# Reading a nanobody interface with dephospho-CoA kinase

Target, dephospho-CoA kinase: MLHILCGKIASGKSTLSAKLAQQPMTIVISEDQWLAHLYADEMKTVSDYIFCSSKLRNAMEPHLIALLKAGLSVVLDFPANTIANREWMKSIIDITAADHRLHFIDVPDEVCLTRLRLRNQSGTHNFSATDEQFALITRYFVAPRKEEGFNIVLHN

Starting nanobody: EVQLLESGGGLVQPGGSLRLSCAASGRTDGITVMAWFRQAPGKERELVSEILNDGRTNYADSVKGRFTISRDNSKNTLYLQMNSLKPEDTAVYYCNAKFIGGGLIDDYWGQGTLVTVSS

Co-folded model of the target and the binder:
Amino acid sequence: MLHILCGKIASGKSTLSAKLAQQPMTIVISEDQWLAHLYADEMKTVSDYIFCSSKLRNAMEPHLIALLKAGLSVVLDFPANTIANREWMKSIIDITAADHRLHFIDVPDEVCLTRLRLRNQSGTHNFSATDEQFALITRYFVAPRKEEGFNIVLHN
Amino acid sequence: EVQLLESGGGLVQPGGSLRLSCAASGRTDGITVMAWFRQAPGKERELVSEILNDGRTNYADSVKGRFTISRDNSKNTLYLQMNSLKPEDTAVYYCNAKFIGGGLIDDYWGQGTLVTVSS
Repeated sequence: MLHILCGKIASGKSTLSAKLAQQPMTIVISEDQWLAHLYADEMKTVSDYIFCSSKLRNAMEPHLIALLKAGLSVVLDFPANTIANREWMKSIIDITAADHRLHFIDVPDEVCLTRLRLRNQSGTHNFSATDEQFALITRYFVAPRKEEGFNIVLHN
Repeated sequence: EVQLLESGGGLVQPGGSLRLSCAASGRTDGITVMAWFRQAPGKERELVSEILNDGRTNYADSVKGRFTISRDNSKNTLYLQMNSLKPEDTAVYYCNAKFIGGGLIDDYWGQGTLVTVSS
């Protein structure tokens, strides 16, 4: 089983990821953790992130295929908020013929922004976006569409 | 580390056309969005049009059907074809490039090019 998480900043992706990871034979693969271990000193700009993330995806693709073919479930904690993000994940599903769930956490922008403000005040997360950064990033969010061919599970 | 250079602005009569260009240089691989913004005197800078790296485009309602954004990736050049120009299109036009990822955005701006639409 491949679990994909789609949702805006502070929509509840990390809570859902932790819940899914409690299932038997299920592992989490976190982009942030892998990038931190491999590239922390090399990521000073968003352009650096984009290049390092591309290298990570190239390395992880055959590993994900092997894990799924071995019968493990994977929570893929990688960005899935654009069509291009999801096309990469769809290619892995198609190659493996694995069961999958695209978890769409469909929470209104105002609720996400309120949660983001509370998260920033608590200091409990590594990511700390401003209201302006939230608005700009959310502008480029693309909700999953039926024609993309995923088994979509709605969370609201 | 990205430089943006606009050209093609000038004086034009109402109903006329102009084509703006923006040449991008430096570290241009991975640009997520390129856009045109404009700022008329006494007004805030506003989005005119944008093109994403997946080819999707967006337009402000005020320019739909009159303006066309395009990008030549081989030349790292952004274009804005402006047709049926109106006096209200008079502004300084800015090229913008965004890198988006990891929950962050980096913005880069050109110096701007003046478009004047006047009879």

Residues are numbered sequentially along each chain, not by an antibody scheme. Every structure and outcome here is computed rather than measured, with effects derived by comparing predicted interfaces.

The starting site has two main patches. In one, target Tyr140 touches binder Val33, Leu52 and Ile100, while binder Glu50 pairs with target Arg139. In the other, target Val46, Ser47 and Ile50 support binder Phe99. All three binding loops (CDR1, CDR2 and CDR3) take part. The starting nanobody is our first running best.

## 1. p.Gly30Ile and p.Gly102Ser

Binder Gly30 in CDR1 grazes target Ile50, and Gly102 in CDR3 grazes target Tyr49 and Phe127. Relative to the running best, substituting isoleucine and serine greatly weakens the predicted association. No reliable binding pose emerges, so contacts cannot explain the loss, and neither mutation can be singled out.

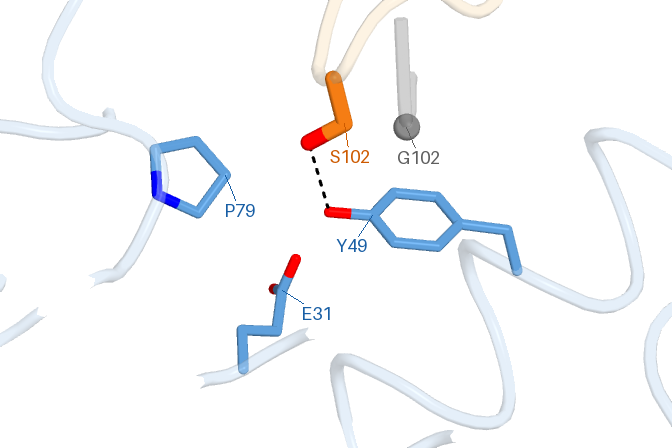
The p.Gly102Ser mutation, old residue in gray and new in orange, with target Glu31, Tyr49 and Pro79 in blue. Here and below, any dashes link polar atoms that lie close in one sampled model; a bond that most other predictions lack is treated as absent in the text.

## 2. p.Leu104Val

Binder Leu104 in CDR3 rests against target Phe127. Applied to the running best, shortening it to valine is predicted to disfavor binding. Valine keeps that contact and adds target Val46. Its branching near the backbone may suit the loop less well; touching more residues need not mean fitting better.

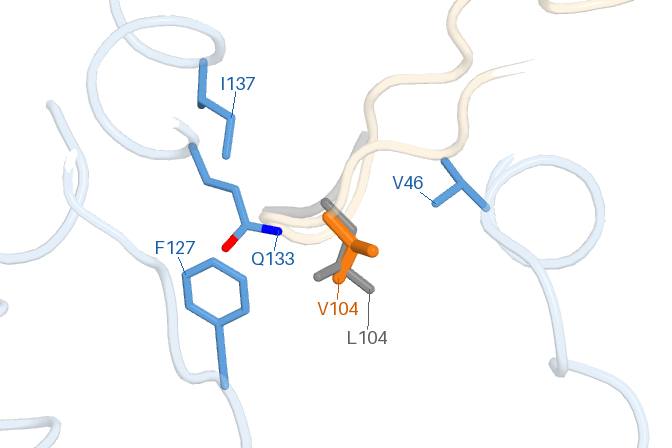
The p.Leu104Val mutation beside target Val46, Phe127, Gln133 and Ile137.

## 3. p.Lys98Trp

Binder Lys98 in CDR3 lightly touches target Leu136 and Tyr140. One would expect the tryptophan variant to bind far more weakly than the running best. The nanobody can no longer be placed with confidence, perhaps because a rigid double ring cannot fit where a flexible lysine does.

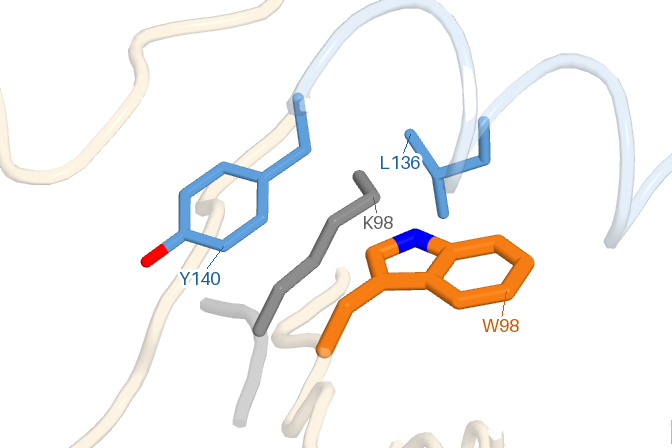
The p.Lys98Trp mutation beside target Leu136 and Tyr140.

## 4. p.Phe99Ile and p.Gly101Pro

In CDR3, Phe99 lies against target Val46, Ser47 and Ile50, while Gly101 skims target Val46 and Tyr49. Introducing isoleucine and proline sharply weakens the modelled association. The pose becomes uncertain. Losing the aromatic surface could be responsible, as could proline's restriction of the backbone.

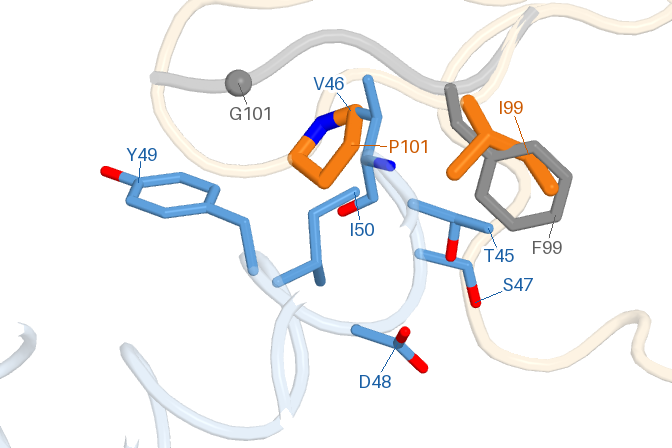
The p.Phe99Ile and p.Gly101Pro variant laid onto the earlier pose, near target Val46, Ser47, Tyr49 and Ile50.

## 5. p.Ile100Phe

Binder Ile100 in CDR3 sits against target Tyr140. Phenylalanine here is predicted to disfavor binding strongly. The ring touches target Leu136 and Tyr140, and binder Ile105 gains target Gln133, but binder Glu50 loses its hydrogen bond to Tyr140. The extra bulk plausibly disturbs that neighboring polar interaction.

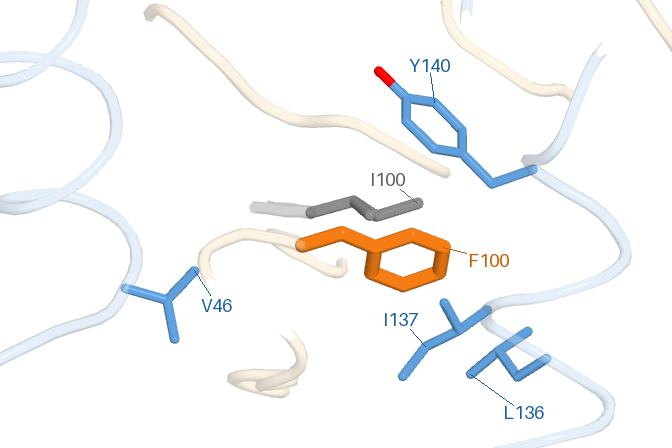
The p.Ile100Phe mutation among target Val46, Leu136, Ile137 and Tyr140.

## 6. p.Gly103Ile

Binder Gly103 in CDR3 makes only glancing contact with target Phe127 and Ile137. The isoleucine variant is expected to bind more weakly than the running best. Isoleucine reaches target Ile9, and binder Leu104 picks up target Val46. These gains do not explain the loss; a branched hydrocarbon may suit the loop or its surroundings poorly.

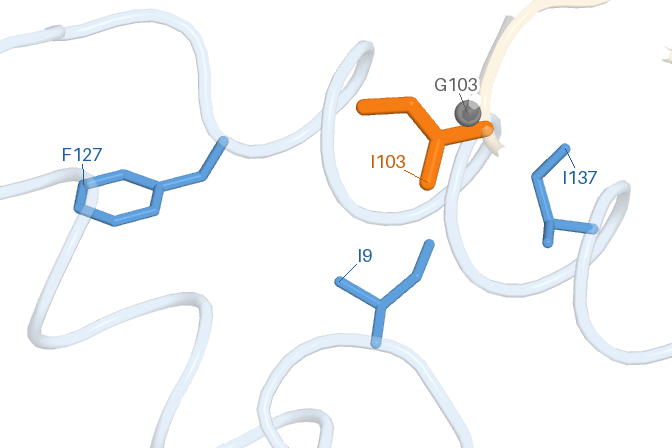
The p.Gly103Ile mutation beside target Ile9, Phe127 and Ile137.

## 7. p.Arg27Tyr

Binder Arg27 in CDR1 meets the target through a salt bridge to Asp48, a hydrogen bond to Ser47 and packing against Phe51. Relative to the running best, tyrosine weakens the predicted association. It merely leans on Ser47, which suggests that a neutral ring cannot replace arginine's combined interactions.

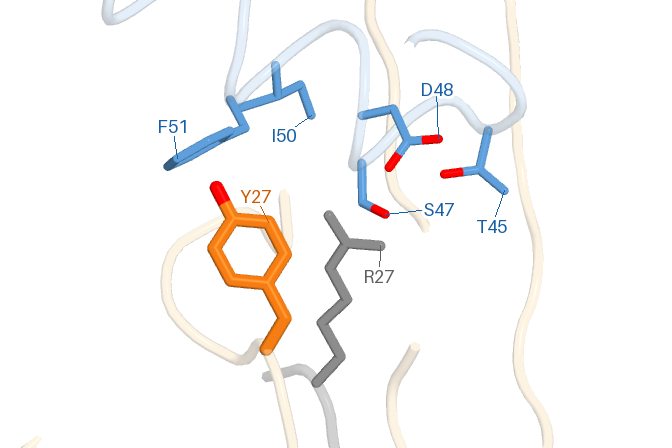
The p.Arg27Tyr mutation near target Ser47, Asp48 and Phe51.

## 8. p.Glu50Val and p.Ile100Lys

Binder Glu50 in CDR2 forms a salt bridge with target Arg139 and a hydrogen bond with target Tyr140, which binder Ile100 also touches. Together, valine and lysine are computed to disfavor binding heavily. No dependable pose remains. Removing an acid and adding a base near a target arginine could both be costly.

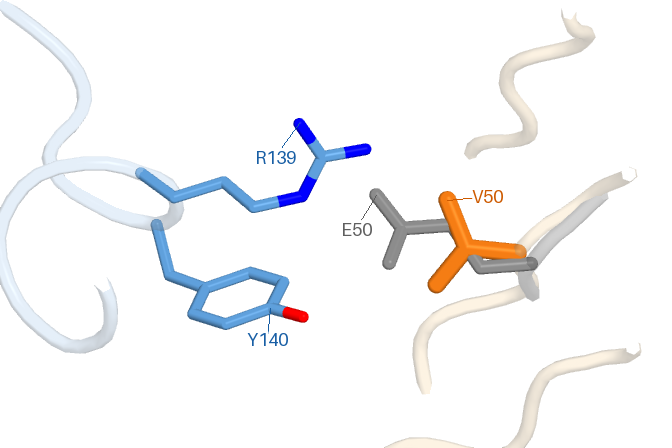
The p.Glu50Val mutation, with the variant laid onto the earlier pose, beside target Arg139 and Tyr140.

## 9. p.Gly102Val

Binder Gly102, which brushes target Tyr49 and Phe127, now changes alone. One would expect the valine variant to bind much more weakly than the running best. As with the serine-containing variant, the pose is unresolved. This position may need glycine's small size or its unusual backbone freedom.

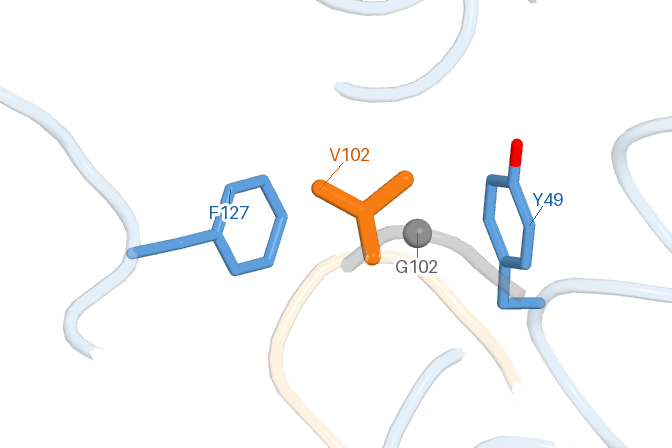
The p.Gly102Val mutation beside target Tyr49 and Phe127.

## 10. p.Gly102Val and p.Gly103Leu

Both binder glycines skim target Phe127, with Gly102 also near target Tyr49 and Gly103 near target Ile137. Substituting valine and leucine greatly weakens the computed association. Again there is no trustworthy pose. Valine alone is enough for such a loss, and leucine does not rescue it.

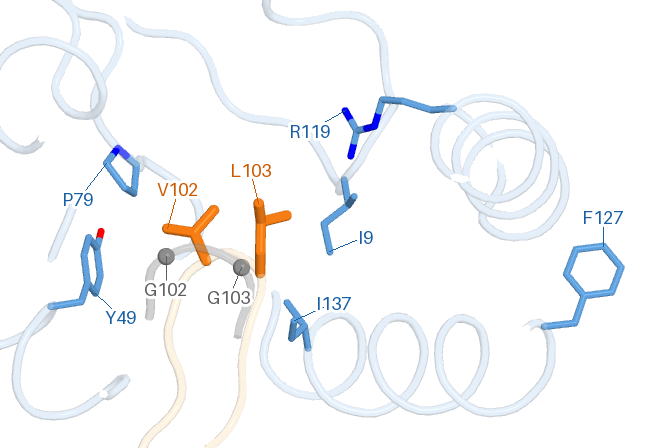
The p.Gly102Val and p.Gly103Leu mutations near target Ile9, Tyr49, Phe127 and Ile137.

## 11. p.Asp107Glu

Binder Asp107 in CDR3 has no consistent target contact. Applied to the running best, still the starting nanobody, glutamate is predicted to favor binding, and it is carried forward. The longer side chain keeps the charge and just reaches target Leu136, a contact too faint to explain the gain convincingly.

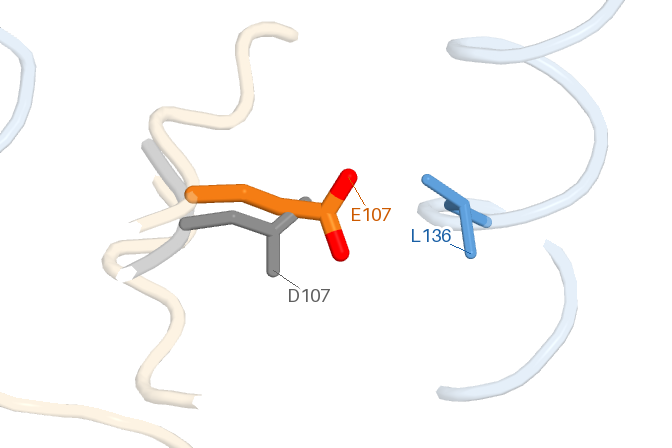
The p.Asp107Glu mutation beside target Leu136.

## 12. p.Gly103Asp

Binder Gly103 still grazes target Phe127 and Ile137. One would expect the aspartate variant to bind more tightly, and it becomes the running best. Aspartate meets target Ile9, binder Leu104 settles against target Val46 and Tyr49, and binder Asp29 gains a backbone hydrogen bond to target Ser47.

Isoleucine also reaches Ile9, so that contact alone is an unlikely cause. Aspartate's shape or charge may suit this spot near target Lys13, although no salt bridge appears in this variant.

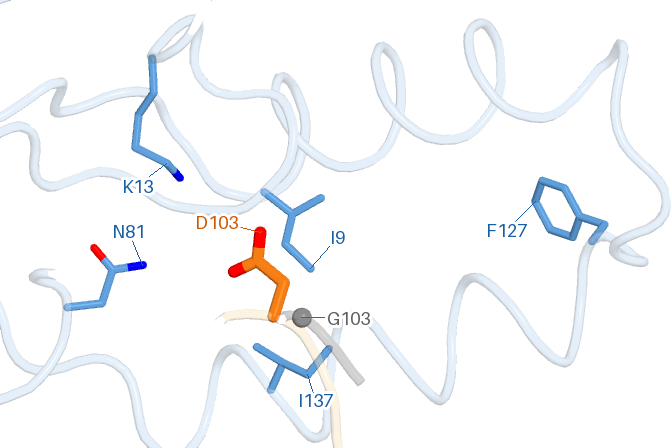
The p.Gly103Asp mutation among target Ile9, Lys13, Asn81 and Phe127.

## 13. p.Arg27Lys

In the running best, binder Arg27 retains just its salt bridge to target Asp48. Lysine leaves the predicted association essentially unaltered, and arginine stays. Lysine makes no lasting contact, so the bridge seems dispensable here. Tyrosine's earlier cost may reflect lost positive charge, or the additional contacts arginine makes in the starting design.

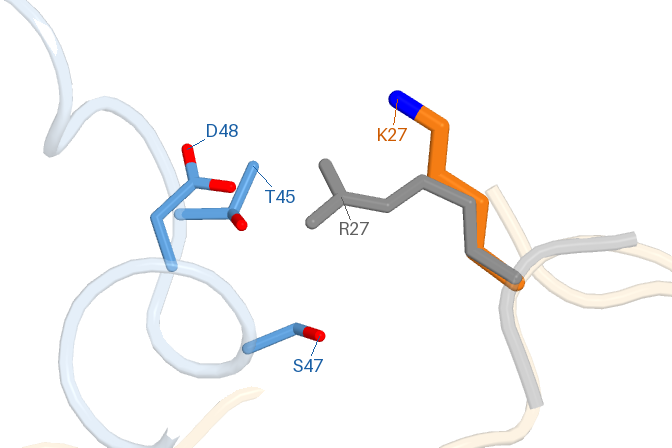
The p.Arg27Lys mutation beside target Thr45, Ser47 and Asp48.

## 14. p.Gly101Tyr and p.Leu104Arg

Binder Gly101 lightly touches target Val46, Tyr49 and Ile50, while binder Leu104 rests on Val46 and Tyr49. Together, tyrosine and arginine are predicted to favor binding, and both join the running best.

Tyrosine hydrogen-bonds to target Glu31, Ser53 and Arg57 and nestles against target Glu31, Ile50, Ser53 and Pro79. Arginine preserves leucine's packing and adds a salt bridge to target Asp32. Elsewhere, binder Ile105 gains target Gln133, binder Asp29 loses its backbone hydrogen bond, and binder Lys98 leaves target Leu136. Filling a partly polar hollow and pairing charges could both help, but their shares are not separated.

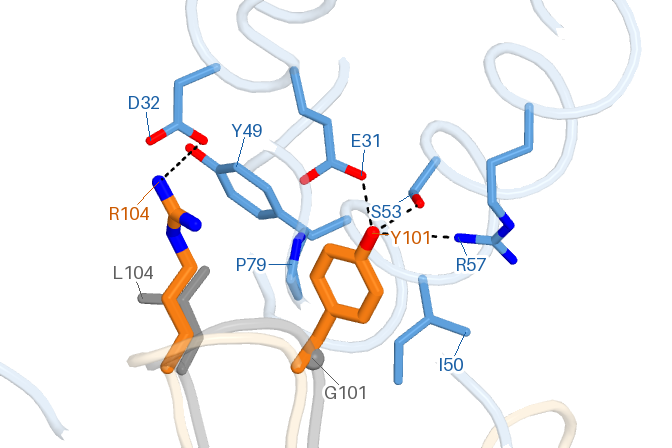
The p.Gly101Tyr and p.Leu104Arg mutations among target Glu31, Asp32, Tyr49, Ser53 and Arg57.

## 15. p.Asn58Gln and p.Asp106Asn

Binder Asn58 in CDR2 brushes target Arg139, while Asp106 in CDR3 touches target Val46 and hydrogen-bonds to its backbone. The variant with glutamine and asparagine is expected to bind more weakly than the running best. Glutamine has no stable contact, asparagine keeps both interactions, and binder Asp103 gains a salt bridge to target Lys13. These contacts leave the loss unexplained.

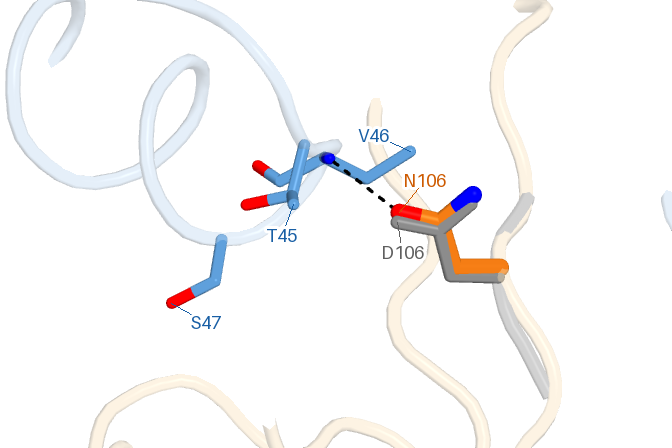
The p.Asp106Asn mutation beside target Thr45, Val46 and Ser47.

## 16. p.Glu50Ile

Binder Glu50 pairs with target Arg139 and both touches and hydrogen-bonds to target Tyr140. Relative to the running best, isoleucine greatly weakens the modelled association. It only rests against Arg139. Nearby, target Tyr140 trades binder Val33 and Lys98 for Thr32, and target Leu136 gains binder Lys98 and Ile100. This rearranged packing apparently cannot replace glutamate's polar bonds.

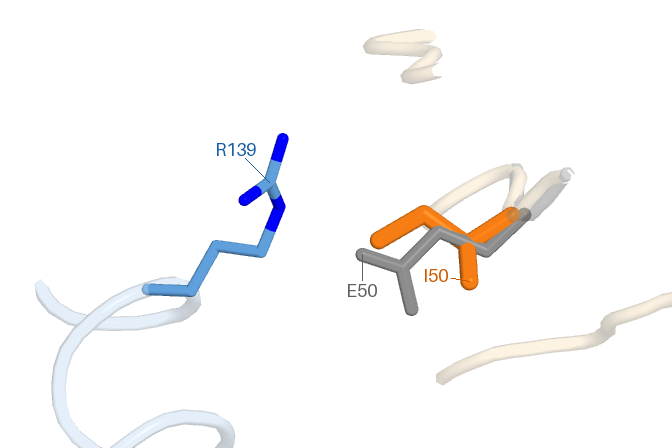
The p.Glu50Ile mutation beside target Arg139, with the old binder laid onto the new pose.

## 17. p.Arg104Leu and p.Ile105Val

Binder Arg104 pairs with target Asp32 and lies along target Val46 and Tyr49; binder Ile105 touches target Gln133, Leu136 and Ile137. Substituting leucine and valine is predicted to be roughly binding-neutral, so the running best stays. Leucine loses the bridge but adds target Phe127, and valine loses Leu136. Unless these effects offset each other, this hints that binder Tyr101 supplies much of the gain in variant 14.

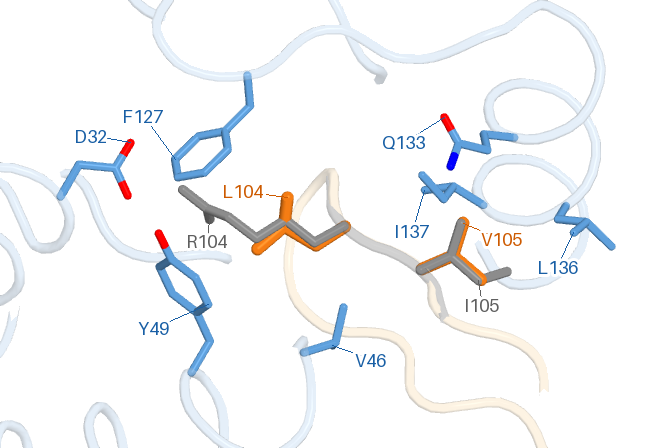
The p.Arg104Leu and p.Ile105Val mutations near target Asp32, Phe127, Leu136 and Ile137.

## The resulting design and what the target favors

The overall best is variant 14, carrying p.Gly101Tyr, p.Gly103Asp, p.Leu104Arg and p.Asp107Glu. Its interface is confidently modelled, and its predicted binding is far better than that of the starting nanobody.

Final sequence: EVQLLESGGGLVQPGGSLRLSCAASGRTDGITVMAWFRQAPGKERELVSEILNDGRTNYADSVKGRFTISRDNSKNTLYLQMNSLKPEDTAVYYCNAKFIYGDRIDEYWGQGTLVTVSS

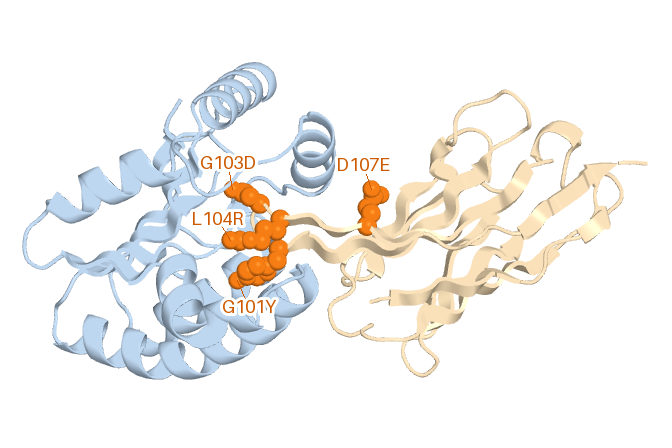
The whole final complex, target in pale blue and binder in pale orange, with side chains that differ from the start as orange spheres.

Around target Arg139 and Tyr140, the predictions favor glutamate at binder position 50, supported by Val33, Leu52, Lys98 and Ile100. Against target Val46, the design retains the binder's aromatic Phe99 and hydrogen-bonding Asp106, though neither is tested alone.

Along CDR3, they favor glycine at 102, aspartate at 103, glutamate at 107 and probably tyrosine at 101, reaching target Glu31, Ser53 and Arg57. Position 104 accommodates leucine or arginine against target Val46 and Tyr49. In CDR1, position 27 accepts arginine or lysine.

They argue most strongly against isoleucine at 50, large aromatic rings at 98 or 100, and replacing Gly102, and less strongly against tyrosine at 27, isoleucine at 103 and valine at 104. Overall, the predictions reward matched polar groups and a well-fitting loop more than added hydrophobic bulk.